Engineer: The target is adhesion protein FadA: MKRLSLILGIFTALLFSTARVNSAYAQTESSSTKKEIKEEQKVQKAKVKLEKSRLKLSKTKDKYNSKLSKFEKNNSAGRLSPNDISKSTKALEKQRKAIEKLQKQISGLEAFLKESGEMI

The starting minibinder is: SVALILSAFRRWVERYSRAPKRDGRSYQRAISQLAGLLTGLPGEEAEEVLRKMAEEDPKKGKEVAEEYEKQLEFLKQLKKF

Modelled complex:
Amino acid sequence: MKRLSLILGIFTALLFSTARVNSAYAQTESSSTKKEIKEEQKVQKAKVKLEKSRLKLSKTKDKYNSKLSKFEKNNSAGRLSPNDISKSTKALEKQRKAIEKLQKQISGLEAFLKESGEMI
Amino acid sequence: SVALILSAFRRWVERYSRAPKRDGRSYQRAISQLAGLLTGLPGEEAEEVLRKMAEEDPKKGKEVAEEYEKQLEFLKQLKKF
Repeated sequence: MKRLSLILGIFTALLFSTARVNSAYAQTESSSTKKEIKEEQKVQKAKVKLEKSRLKLSKTKDKYNSKLSKFEKNNSAGRLSPNDISKSTKALEKQRKAIEKLQKQISGLEAFLKESGEMI
Repeated sequence: SVALILSAFRRWVERYSRAPKRDGRSYQRAISQLAGLLTGLPGEEAEEVLRKMAEEDPKKGKEVAEEYEKQLEFLKQLKKF
């Protein structure tokens, strides 16, 4: 009777200590897990935005290069007036500036992801 | 080609030497078109053509050369990608 009561008390004390420690670890682990999920979501959003921006840059560069090639062809064939040249060069310059802005945005995303330990 | 560009230049020179009163739009259009044609040549060939133009008519040859350099400069800026 006395030995069974002592064993039950020790076993009960171990369960309470384990439960208390597990509750503290579960609370700490749950808070750490939420922070890790938020950081991962930020990284995934940046990866998606980087991919979309790289596709947009590729398409915008292709359009620019096509327009520039067409301008060079028509100009070297003597087909452009001074007014045609002025309009075409202004449009090309505007598009060139848009490409530069997009490149800067991509560089910022790449720097963020590199600092986050991601391969890009 | 070189021969076609020089022919066009000589016709332009002849046109405006016999009729000194000039249509400014047609005169400037010819400069831009001749300079544009020269951008289609390798640089060494374009420079030789410009030297021949300046020998035949120094004033008109200079106007074409200046427009050619202007067109090269903005093409260089546009091709940075």

Analyst: All structures and binding effects here are predicted, not measured.

Engineer: Binder Phe81 rests against target Tyr64, Arg96 and Ile99. Does F81Q leave binding unchanged?

Analyst: No, predicted binding falls sharply, and no reliable pose emerges. The starting design seems to depend on that ring's packing.

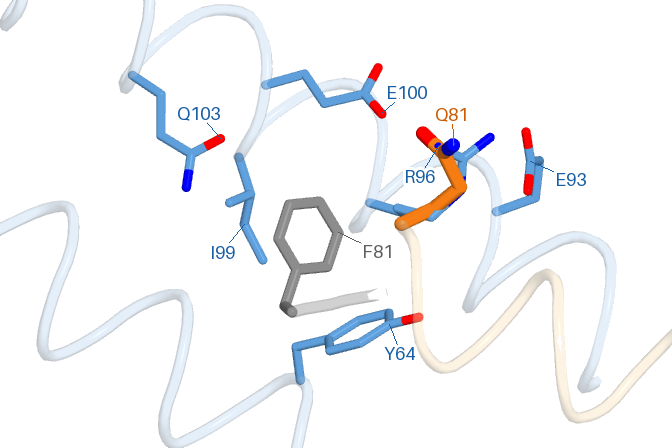
F81Q overlaid on the earlier pose near target Tyr64, Arg96 and Ile99, with the old side chain gray, the new orange and target residues blue. Throughout, dashed lines are the polar contacts of just the one model drawn; some don't hold up in repeat predictions, and the text doesn't count them.

Engineer: Binder Gln33 hydrogen-bonds to the backbone of target Gly78. Does Q33L, with F81S at the tail, make a better binder?

Analyst: No, a far worse one in the prediction, with no dependable placement. Losing the ring may matter again, but the substitutions aren't separated.

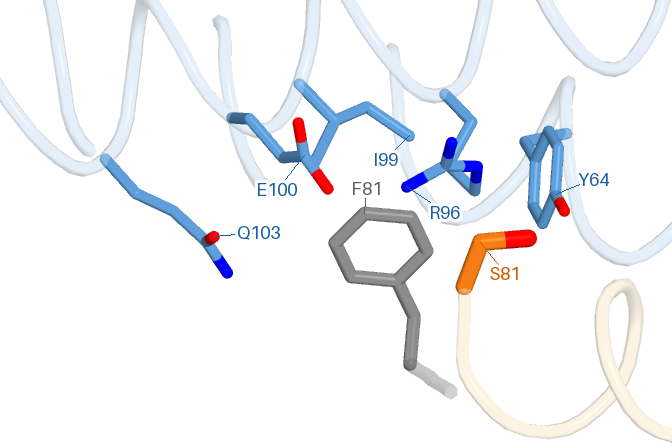
F81S overlaid on the earlier pose near target Tyr64, Arg96 and Ile99.

Engineer: In binder helix 4, Leu78 touches target Leu68 and Leu92 and makes a backbone hydrogen bond to Tyr64. Does L78Y make binding less effective?

Analyst: No, it is predicted to be about equally effective. Tyrosine lies against target Glu93 and Arg96, while binder Phe74 reaches target Leu92, perhaps compensating. The starting sequence remains the working design.

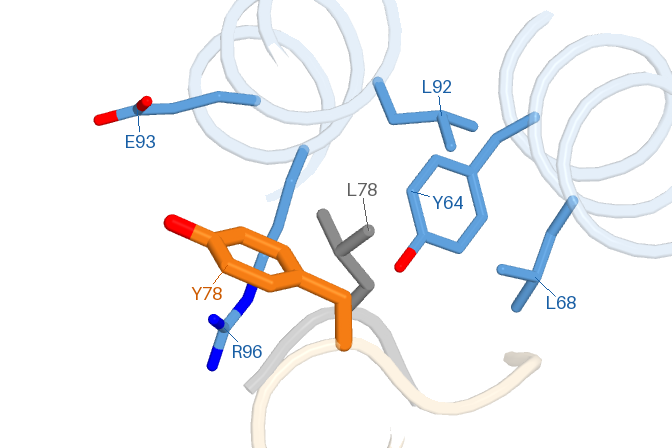
L78Y with target Leu68, Leu92, Glu93 and Arg96.

Engineer: Binder Gln33 meets target Gly78, and binder Leu75 meets target Phe71 and Glu72. True or false: Q33K with L75I changes binding very little.

Analyst: True, as modelled. Isoleucine keeps both partners, and lysine still touches Gly78 without the hydrogen bond, suggesting that bond is dispensable. Neither is kept.

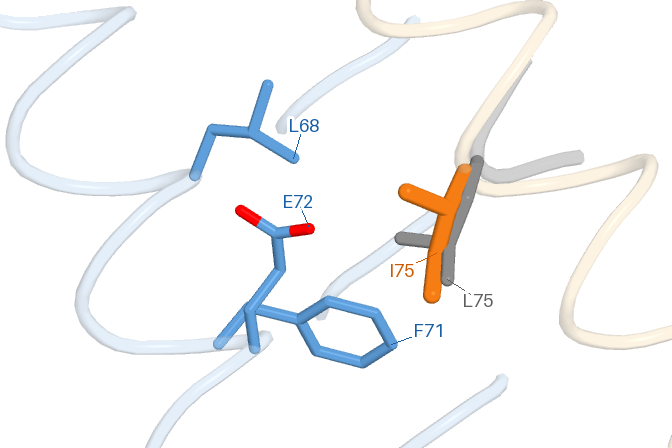
L75I with target Leu68, Phe71 and Glu72.

Engineer: Binder Lys79 grazes target Tyr64 and Leu68. Tell me whether K79Q improves affinity.

Analyst: No, predicted affinity is steady, so lysine stays. Backbone hydrogen bonds form to target Tyr64 and Arg96 but apparently add little.

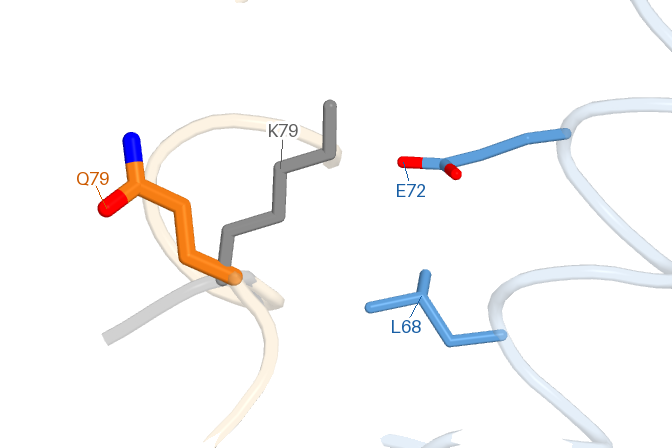
K79Q with target Leu68 and Glu72.

Engineer: Gly36, in binder helix 2, brushes target Asn75 and Ser76. Would G36E be a step backward?

Analyst: Yes, computed binding worsens greatly, and the pose is uncertain. There is probably too little room for a long, charged side chain.

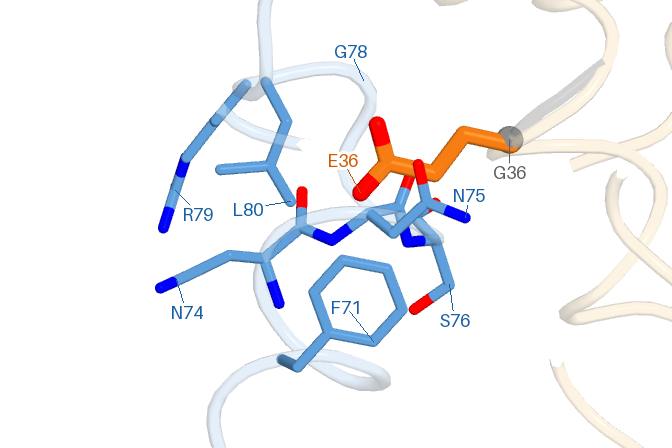
G36E overlaid on the earlier pose near target Asn75, Ser76 and Gly78.

Engineer: K79R with F81Q changes the binder's light contact with target Tyr64 and Leu68, and its ring beside target Ile99. Is binding unchanged?

Analyst: No, predicted binding drops steeply, without a trustworthy pose. Arginine apparently cannot offset the missing ring in this design.

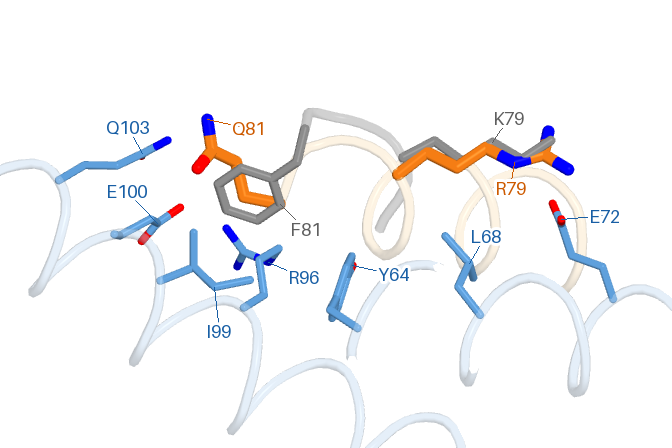
F81Q and K79R overlaid on the earlier pose near target Tyr64, Glu72 and Arg96.

Engineer: Binder Gln28 scarcely reaches target Pro82, and binder Gln77 skims target Arg96. Do Q28D and Q77R make a better binder?

Analyst: Yes, by prediction, and this mutant becomes the working design. Binder Arg77 forms a salt bridge with target Glu93, and both it and binder Lys79 gain backbone hydrogen bonds to target Arg96. Binder Asp28 stays peripheral, so the bridge is a plausible explanation, though neither substitution appears alone.

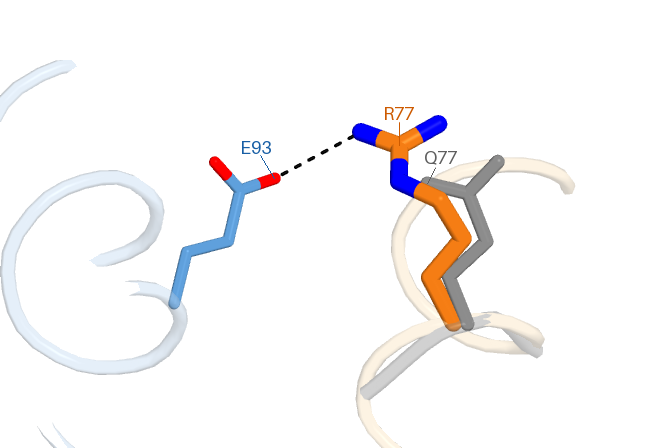
Q77R with target Glu93.

Engineer: Binder Arg29 lies against target Ser81 and Pro82, and binder Leu78 now against target Thr89, Leu92 and Glu93. Do R29N and L78V make binding less effective?

Analyst: No, expected binding is similar, and neither is adopted. Asparagine loosens its contacts, valine settles on target Leu68, and hydrogen bonds to target Tyr64 and Gly78 disappear. Binder Phe74 may compensate by reaching target Leu92 and Glu93.

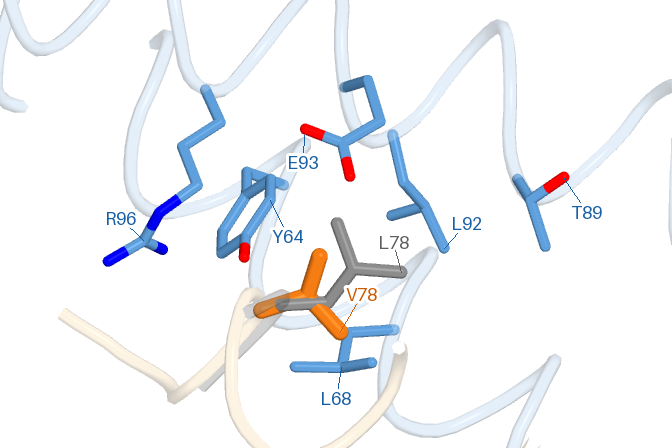
L78V with target Leu68, Thr89, Leu92 and Glu93.

Engineer: Binder Leu37 covers target Ala77 and Gly78. True or false: L37R changes binding very little.

Analyst: True in the prediction, so leucine stays. Arginine retains only the Gly78 contact, suggesting target Ala77 contributes little.

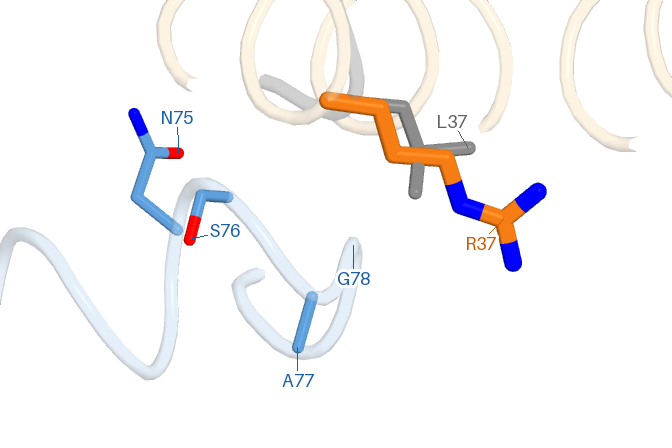
L37R with target Ala77 and Gly78.

Engineer: Binder Phe74 sits against target Phe71, Ile85 and Thr89. Would F74T be a step backward?

Analyst: No, a predicted step forward, and it joins the working design. Threonine touches only Thr89, but binder Leu78 gains target Leu68, and binder Lys79 trades its backbone hydrogen bonds for a salt bridge with target Glu72. Binder Lys80 leaves target Asn65. The smaller side chain may let helix 4 seat more favorably.

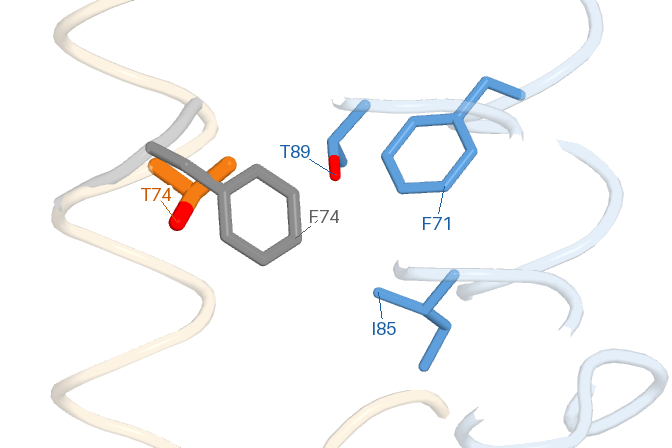
F74T with target Phe71, Ile85 and Thr89.

Engineer: Next come D28S, R29Y, G40A and L78E. Binder Asp28 and Arg29 adjoin target Pro82, binder Gly40 grazes target Ser76, and binder Leu78 contacts target Leu68, Leu92 and Glu93. Is binding unchanged?

Analyst: No, modelled binding falls greatly, leaving no credible pose. Glutamate among leucines and beside another acid is a likely problem, though the other substitutions could contribute.

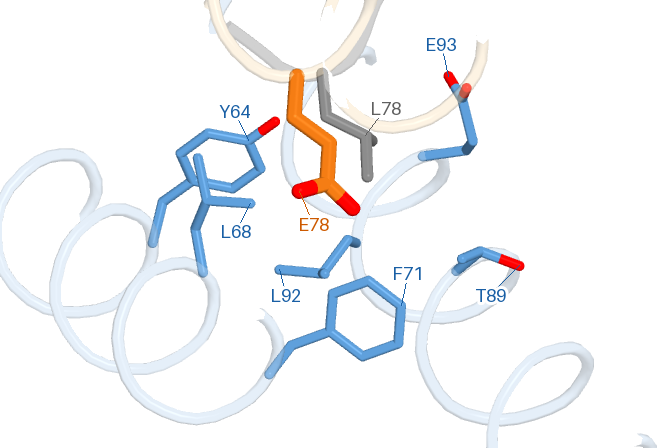
L78E overlaid on the earlier pose near target Leu68, Leu92 and Glu93.

Engineer: Binder Ser32 touches target Pro82, binder Lys76 has no stable partner, binder Lys79 pairs with target Glu72, and binder Phe81 retains its original contacts. Do S32A, K76N, K79R and F81Q make a better binder?

Analyst: Yes, they are predicted to, and all enter the working design. Alanine keeps Pro82, asparagine remains unengaged, arginine keeps the bridge, and glutamine touches target Tyr64 and Arg96 but loses Ile99. These contacts don't explain the gain. K79R with F81Q fares badly in the starting design, so perhaps the salt bridges acquired since make the ring unnecessary.

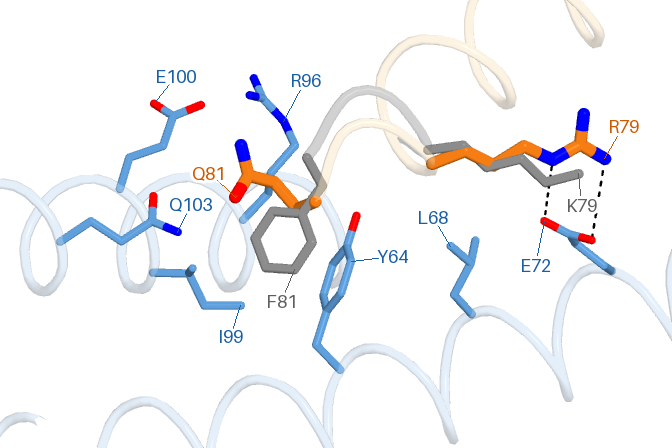
F81Q and K79R with target Tyr64, Glu72 and Arg96.

Engineer: Binder Arg29 and Ala32 touch target Ser81 and Pro82 respectively, binder Leu37 covers target Ala77 and Gly78, and binder Gln81 meets target Tyr64 and Arg96. Do R29K, A32R, L37P and Q81R make binding less effective?

Analyst: Yes, far less in the prediction. On the target, the new lysine touches Pro82, the arginine replacing alanine reaches Pro82 and Ile85, and proline meets Ser76 and Gly78. Binder Gln33 loses its packing on Gly78, and binder Arg81 approaches target Lys61. Charge repulsion and a proline-strained helix are both possible causes.

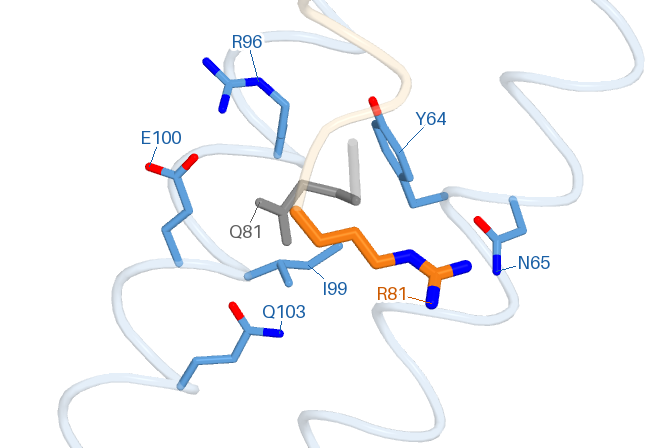
Q81R with target Tyr64, Arg96 and Ile99.

Engineer: Binder Leu37 still covers target Ala77 and Gly78, while binder Lys80 has no lasting contact. True or false: L37R with K80H changes binding very little.

Analyst: True, as computed, and neither is kept. Arginine touches Gly78 and histidine finds no steady partner, so the interface probably changes little.

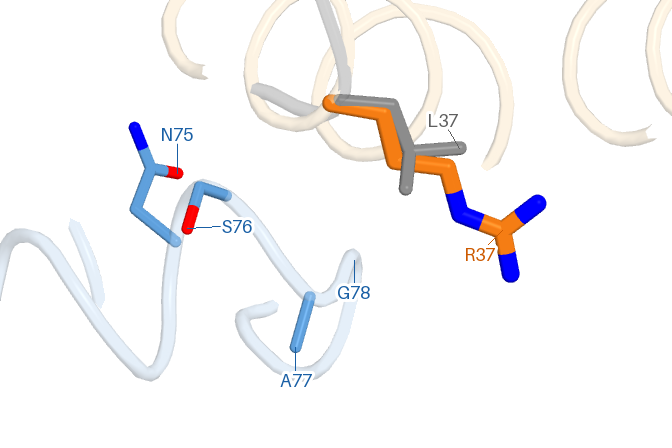
L37R with target Ser76, Ala77 and Gly78.

Engineer: Binder Arg29 touches target Ser81, binder Gly36 skims target Asn75 and Ser76, and binder Arg77 and Arg79 pair with target Glu93 and Glu72. Tell me whether R29T, G36S, R77Y and R79F improve affinity.

Analyst: No, predicted affinity drops sharply, with no convincing pose. Removing both salt bridges is a likely cause, and crowding at binder position 36 may add to it.

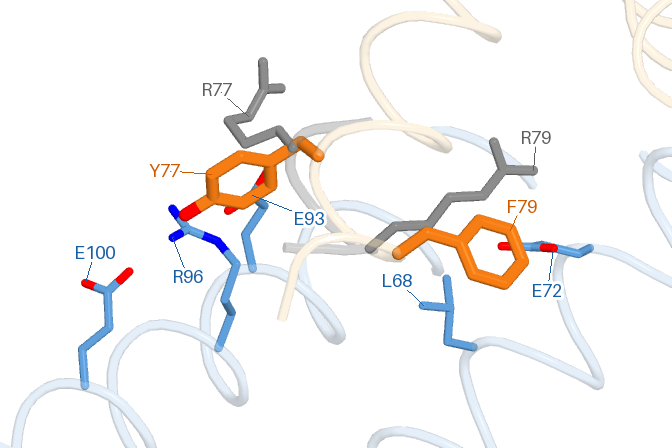
R79F and R77Y overlaid on the earlier pose near target Glu72 and Glu93.

Engineer: Would L37R alone, replacing the leucine over target Ala77 and Gly78, now be a step backward?

Analyst: No, predicted binding stands still. Arginine again keeps only Gly78, which apparently suffices, and the working design is unchanged.

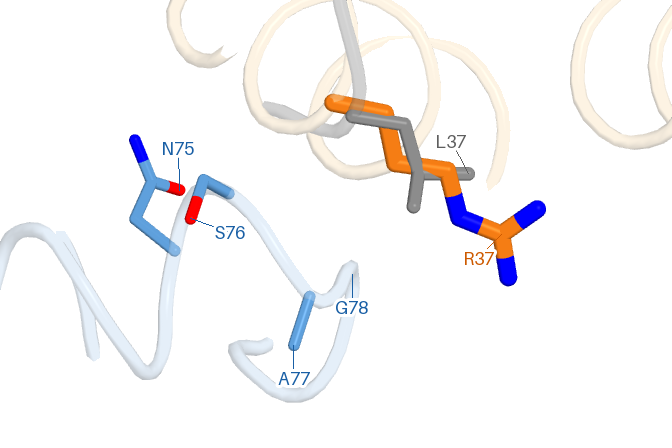
L37R with target Asn75, Ala77 and Gly78.

Engineer: Which design is best overall, and what does this target want?

Analyst: The best carries Q28D, S32A, F74T, K76N, Q77R, K79R and F81Q, and is predicted to bind far better than the start: SVALILSAFRRWVERYSRAPKRDGRSYDRAIAQLAGLLTGLPGEEAEEVLRKMAEEDPKKGKEVAEEYEKQLETLNRLRKQ

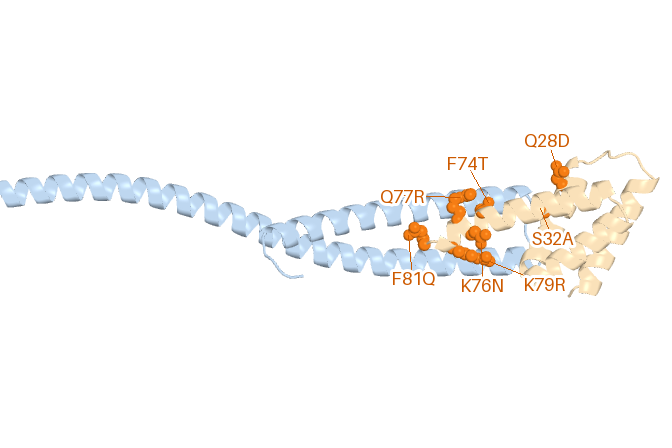
The final complex, with the target pale blue, the binder pale orange and side chains that differ from the start as orange spheres.

Analyst: In binder helix 4, the predictions favor hydrophobic side chains at 75 and 78, facing target Phe71, Leu68 and Leu92, alongside positive charges at 77 and 79 for target Glu93 and Glu72. Threonine is preferred to phenylalanine at binder position 74, and binder Gln71 keeps a hydrogen bond to target Asn75, though its importance is untested.

In binder helix 2, they favor glycine at 36 and accept a small residue at 32 against target Pro82, with some freedom at 29, 33 and 37. Binder position 81 depends on context: phenylalanine is favored in the starting design, while glutamine is accommodated in the later one.

They argue against glutamate at binder position 36. Less certainly, because these substitutions come in groups, they also disfavor an acid at 78, proline at 37, arginine at 81 and losing both salt bridges.